The target was a Pseudomonadota acyl carrier protein.

Target sequence: MSAPLGAQEERAWLDAPGVRGMMSRLLVENFDVEPHSLYSQARLDEDLCLDSLELVDFGMMLESQSGIELDVRVLNLAITLGDLADLVEAAQEMHKGGR

Starting binder: SERKKAYKELRKKVKKALKSEEKIEQMREAFEEEAERTPLGARLRLYFEEMIKLMQRIVDDPENDELAERFFRAMKRMRKQYPDLVDALEAILA

Folding the sequences together gives this model.
């Protein structure tokens, strides 16, 4: 049986610079997320098995470590890991908007 | 097991707290006090609402040990940044 497609994405997420790497490490270290669950289409609720309290908690950790205020209403729209990373990266870019 | 005993004790405390409007308000006030002292205040208010939902699920599904375990893990994470808040919650739940 060939290696799962997620194995290549898993390494990309865990080794990624910036937000994606930070998110990956927080999820594995604090939320019992298995590394093989780290891929862009992984659903936060069904594939990462995060409940609503854990999502709020994860958001708090992201804001604390990134130093960027994240709009809670926007973060609640994320369905997948990739969606969430995109939203956080977009917020980070707007934080730097005076460029 | 010792873990099973902890789950049962948590369920008793949570059930008692949810029947008490005074205890619910005390928990809300503890979160509001902390929220005023942190830039993450809006998130702490959401956390309170989600914590209450989890507590209700613990009471509603008493055979589901995973819910109790998630609550213990949540308090452990929260204590890292908000130890005084967790101390207050534990006192209210006692």

All structures and outcomes here are computed predictions, and none was tested experimentally.

The first mutant, L46I in the binder's third helix, was predicted to bind better and became the current lead. Isoleucine kept leucine's contacts with the target's V56 and V72 and also reached the target's R73. Its different branching may have suited that surface in this setting.

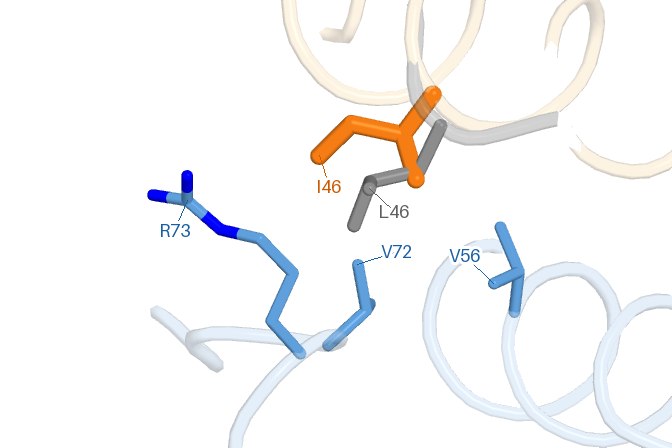
L46I beside target V56, V72 and R73, with the old side chain gray, the new one orange and target residues blue. The close-ups each come from a single predicted structure, whose polar contacts are dashed; the text follows the consensus of the predictions, so the two can differ.

Predicted affinity after Y47I+K80D was greatly reduced, and the pair was dropped. The mutant could not be placed reliably on the target. Binder Y47 had covered target L53, V56, D57 and M60, while binder K80 had hydrogen-bonded to N30. Losing the broad ring or bringing a negative charge toward this acidic target could each have hurt.

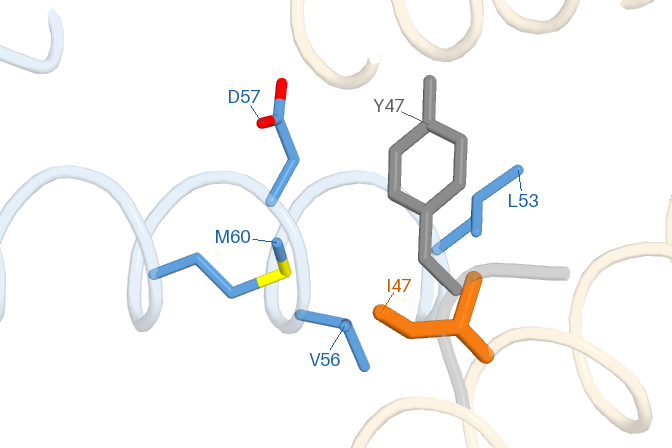
Y47I with target L53, V56, D57 and M60.

With R43W+L54Q, the modelled complex seemed more tightly bound, and this became the current lead. Tryptophan traded arginine's salt bridge to target E63 for a hydrogen bond and spread across target V56, G59, M60, L70, V72 and L75. A large ring plausibly suits that mostly nonpolar patch, where glycine leaves room. Binder Q54 added a hydrogen bond to target S52, although binder K80 lost its bond to N30. Neither change could be credited alone.

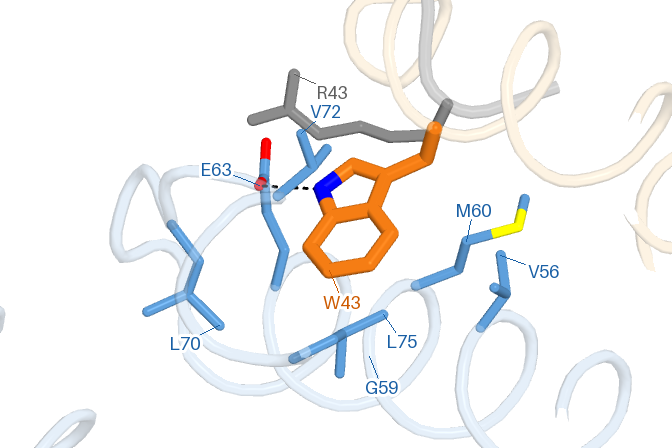
R43W with target V56, G59, M60, E63, L70, V72 and L75.

E50L+R77K left the binder's predicted hold far looser, and was discarded. No dependable binding position emerged. Binder E50 had hydrogen-bonded to target S52, which leucine cannot do. R77, in the binder's fourth helix, had formed a salt bridge with target D57, bonded to the N30 backbone and lain against F31 and M61. Lysine keeps the charge but may not reproduce that geometry.

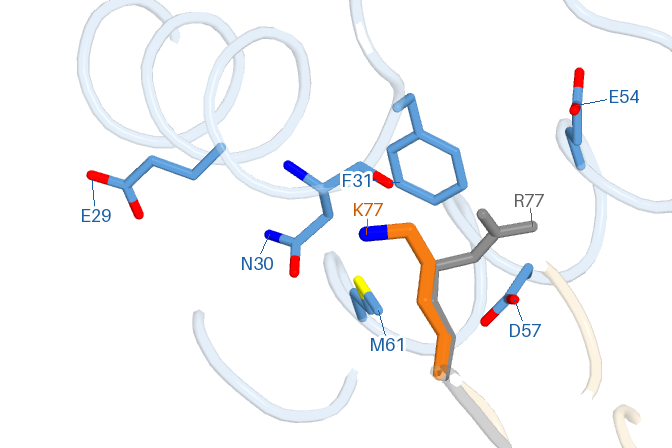
R77K, laid onto the earlier design's pose, with target N30, F31, D57 and M61.

In the model, A74I appeared to leave the binder much worse at binding, so alanine stayed. It had only grazed target L53 and D57, whereas isoleucine pressed against L53 and E54. Added contact does not explain a loss, but a bulky, branched side chain may have crowded the interface beside these acidic groups.

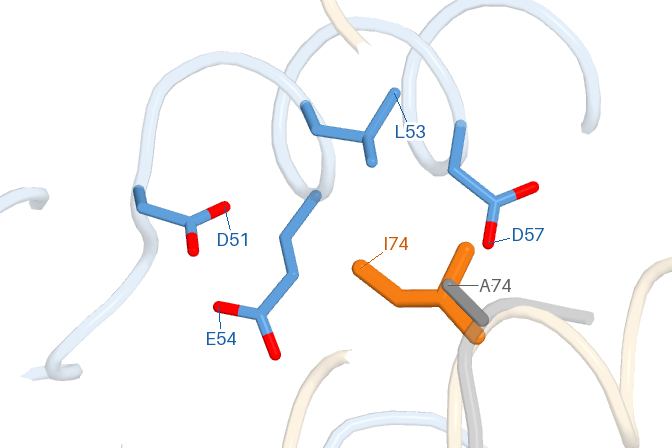
A74I with target L53, E54 and D57.

For L40R+E50G, the model expected binding to fall, and the current lead stood. Arginine, in a binder loop, made a salt bridge with target E63, but glycine gave up the hydrogen bond to S52 and most of the contact with L53. Binder W43 and L44 also lost touch with target V56 and M60, respectively. Glycine may have weakened the helix as well.

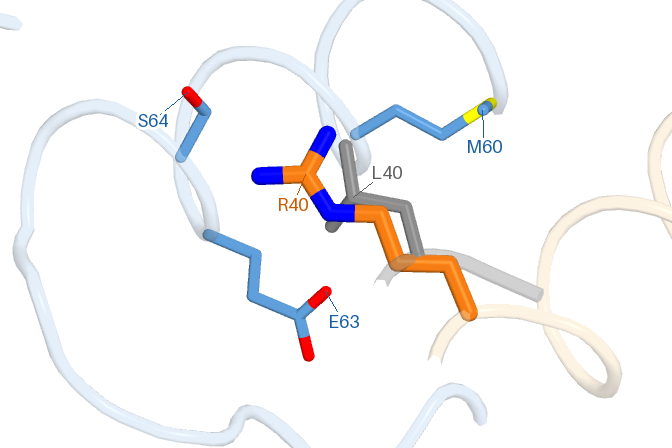
L40R with target M60, E63 and S64.

With A42G+Y82F, the binder was predicted to bind about equally well, and neither change was kept. Glycine lost alanine's faint contact with target V72, while phenylalanine rested on target M60 as tyrosine had. The hydroxyl of binder Y82 therefore looked dispensable.

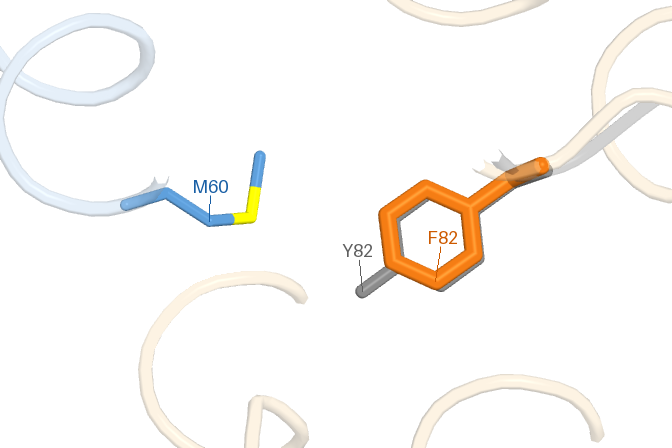
Y82F against target M60.

Computed affinity after L40F was reduced, so leucine remained. The ring kept the contact with target E63 and extended to S64. These polar residues probably offer little reward for extra hydrophobic bulk, though the contacts alone did not account for the decline.

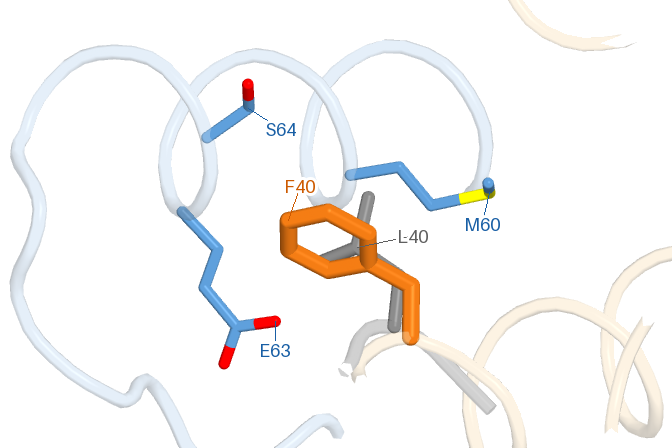
L40F with target M60, E63 and S64.

With Y47W+R73S, the predicted complex seemed just as tightly bound, and the current lead was retained. Tryptophan covered the same target residues as tyrosine and added a hydrogen bond to D57. Serine abandoned the salt bridge from binder R73 to target D32. Either both changes mattered little, or a gain offset a loss.

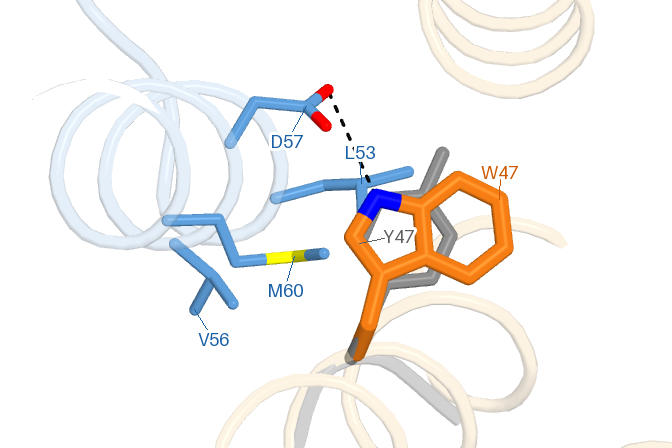
Y47W with target L53, V56, D57 and M60.

R77L left the modelled hold on the target far looser, and was rejected. Leucine still touched target N30, F31 and D57, but the salt bridge, the backbone hydrogen bond and the reach to M61 were gone. Binder Y47 also lost contact with D57. This single change showed the importance of arginine here, probably because it combines a long nonpolar stem with a charged, hydrogen-bonding tip.

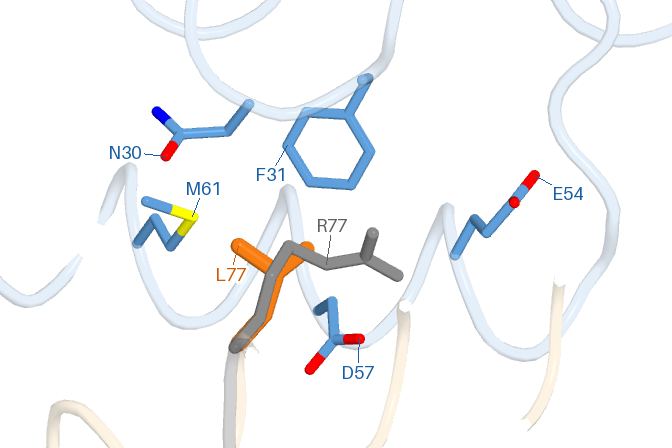
R77L with target N30, F31, D57 and M61.

In the model, A42P+I46L appeared to leave the binder better at binding, and this mutant became the current lead. Proline only brushed target V72, as alanine had. The restored leucine touched V56, by then isoleucine's only partner too. Elsewhere, binder W43 gained a hydrogen bond to the target's L70 backbone, and binder M78 met M60. Proline may have steadied the start of the third helix, but its effect was not separated from the reversal at position 46.

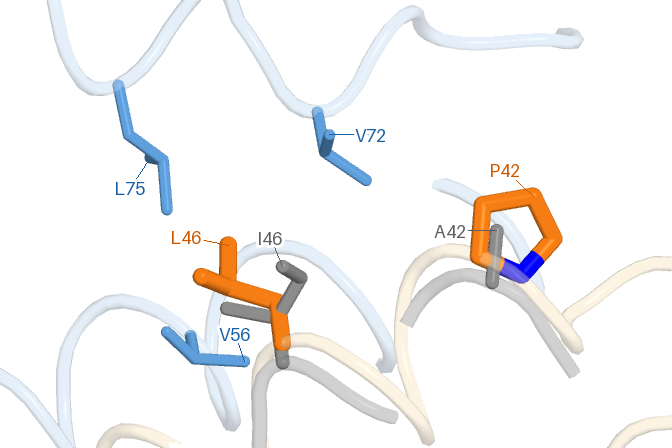
A42P+I46L with target V56, V72 and L75.

For L40Y+Y47K, the model expected binding to fall, and the pair was set aside. Tyrosine at binder position 40 reached target E63 and S64, like the earlier phenylalanine. Lysine at 47 formed a salt bridge with target D57 and kept L53 and M60, but lost V56. The charge pair evidently did not make up for the combined costs.

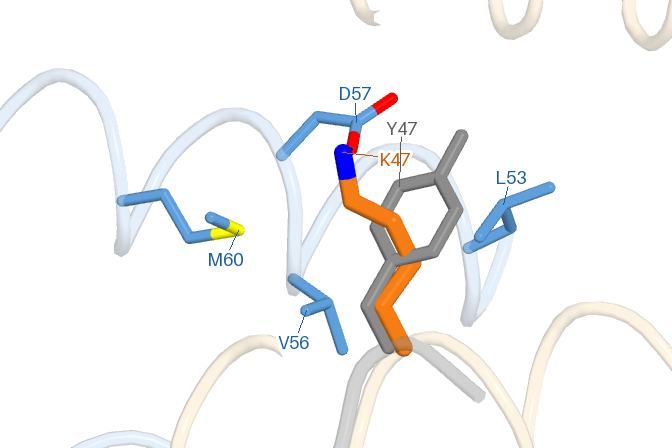
Y47K with target L53, V56, D57 and M60.

Given Y47W+R77F, the binder was predicted to bind far worse, and the current lead stayed. Tryptophan again hydrogen-bonded to target D57, but no longer covered M60. Phenylalanine touched target D57 and M61 without arginine's salt bridge or its bond to N30. Since Y47W had been tolerated in an earlier pair and R77L had been costly alone, losing arginine was the likelier cause.

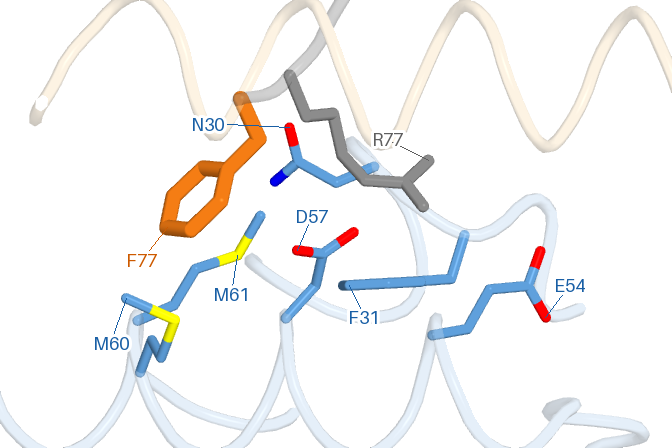
R77F with target N30, F31, D57 and M61.

Predicted affinity after M51L was essentially unchanged, so methionine was kept. Leucine turned a glancing contact with target L53 into a fuller one, but exchanging nonpolar side chains at this edge of the binder's third helix apparently mattered little.

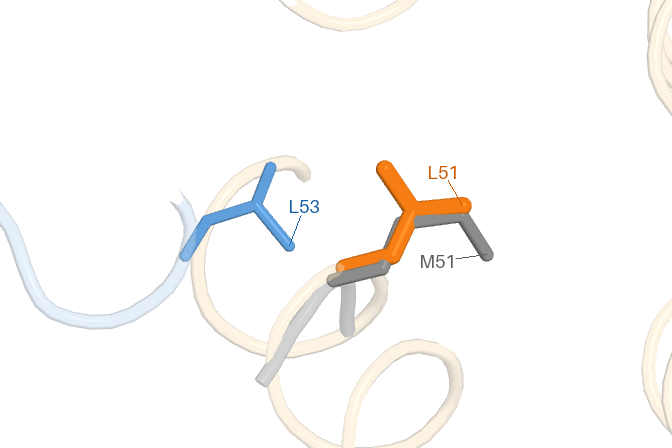
M51L beside target L53.

With L44Q+E50D, the computed complex seemed far more loosely bound, and both changes were dropped. Glutamine lost the nonpolar contact that binder L44 had made with target M60, and binder M78 lost M60 too. The shorter aspartate retained target L53 but no longer reached S52 or V56. Binder Q54 also lost a hydrogen bond it had by then formed with target D51. Either change could have been responsible.

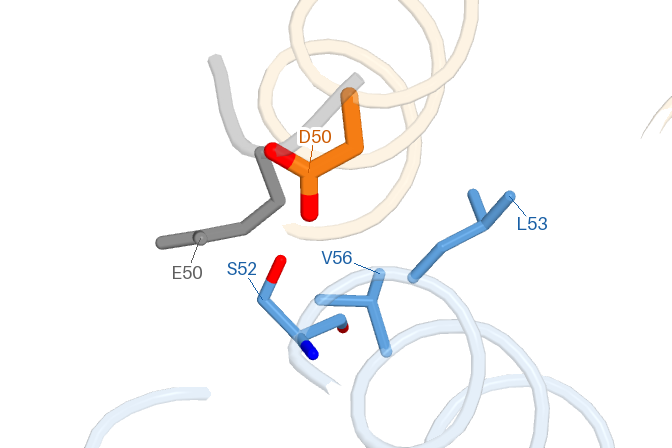
E50D with target S52, L53 and V56.

E50K left the predicted hold about as it was, and glutamate stayed. Lysine lay against target S52 and L53 without the hydrogen bond to S52 or the contact with V56. Tolerance of a reversed charge suggested that neither the acid nor that bond was essential. A long side chain may matter more, although the shorter replacements had all come with a second change.

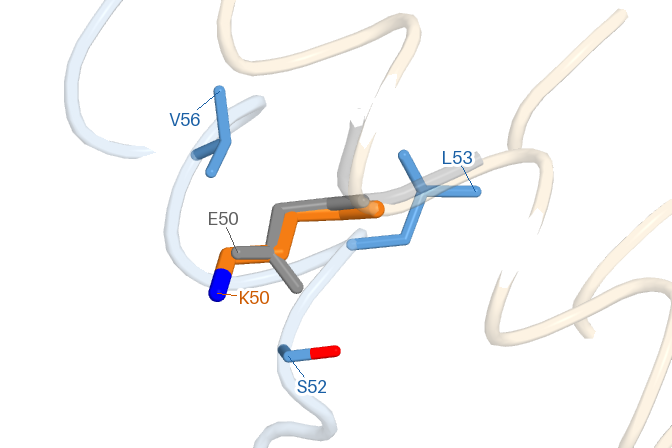
E50K with target S52, L53 and V56.

In the model, R70K appeared to leave the binder no better or worse at binding, and it was not adopted. Lysine, on the binder's fourth helix, preserved the hydrogen bond to the target's C49 backbone and the salt bridge to E54, losing the one to D51. Either positive side chain seemed adequate at this acidic site.

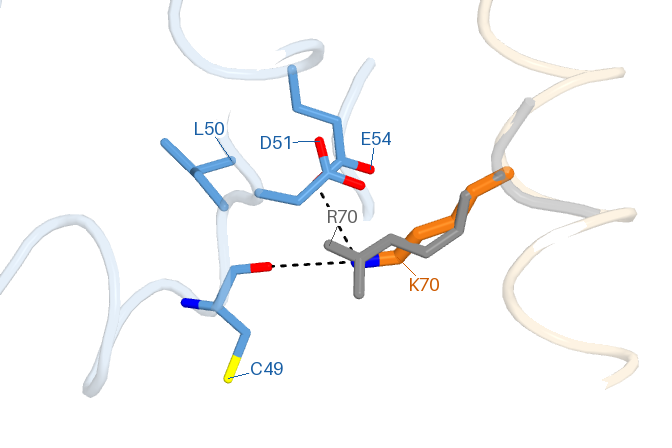
R70K with target C49, D51 and E54.

The best design overall was the one reached with A42P+I46L. It differed from the start by A42P+R43W+L54Q and was predicted to bind far better, with a confidently modelled interface.

Final binder: SERKKAYKELRKKVKKALKSEEKIEQMREAFEEEAERTPLGPWLRLYFEEMIKQMQRIVDDPENDELAERFFRAMKRMRKQYPDLVDALEAILA

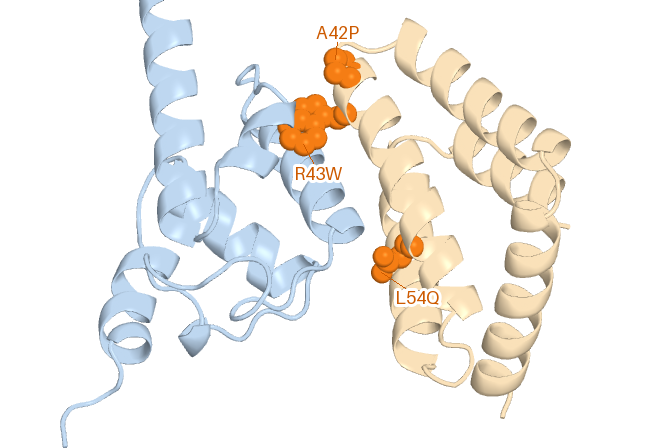
The final complex, with the target pale blue, the binder pale orange and side chains that differ from the start shown as orange spheres.

The predictions favored a binder that covered the target's nonpolar surface around L53, V56, M60 and V72 and met the neighboring acids with positive charge. On the binder, that meant tryptophan at 43, an aromatic ring at 47, and nonpolar support from L44, L46, M78 and Y82. Proline at 42 and a hydrogen-bonding glutamine at 54 each came with a predicted gain, though never alone. The clearest requirement was binder R77, joining target D57 to the N30 backbone. Binder position 70 accepted arginine or lysine, and position 50 accepted glutamate or lysine.

The predictions argued against replacing R77, enlarging A74 to isoleucine or putting a ring at binder position 40. Less certainly, they disfavored a nonaromatic residue at 47, a polar one at 44 and a short one at 50. An added contact or salt bridge did not by itself mean tighter predicted binding.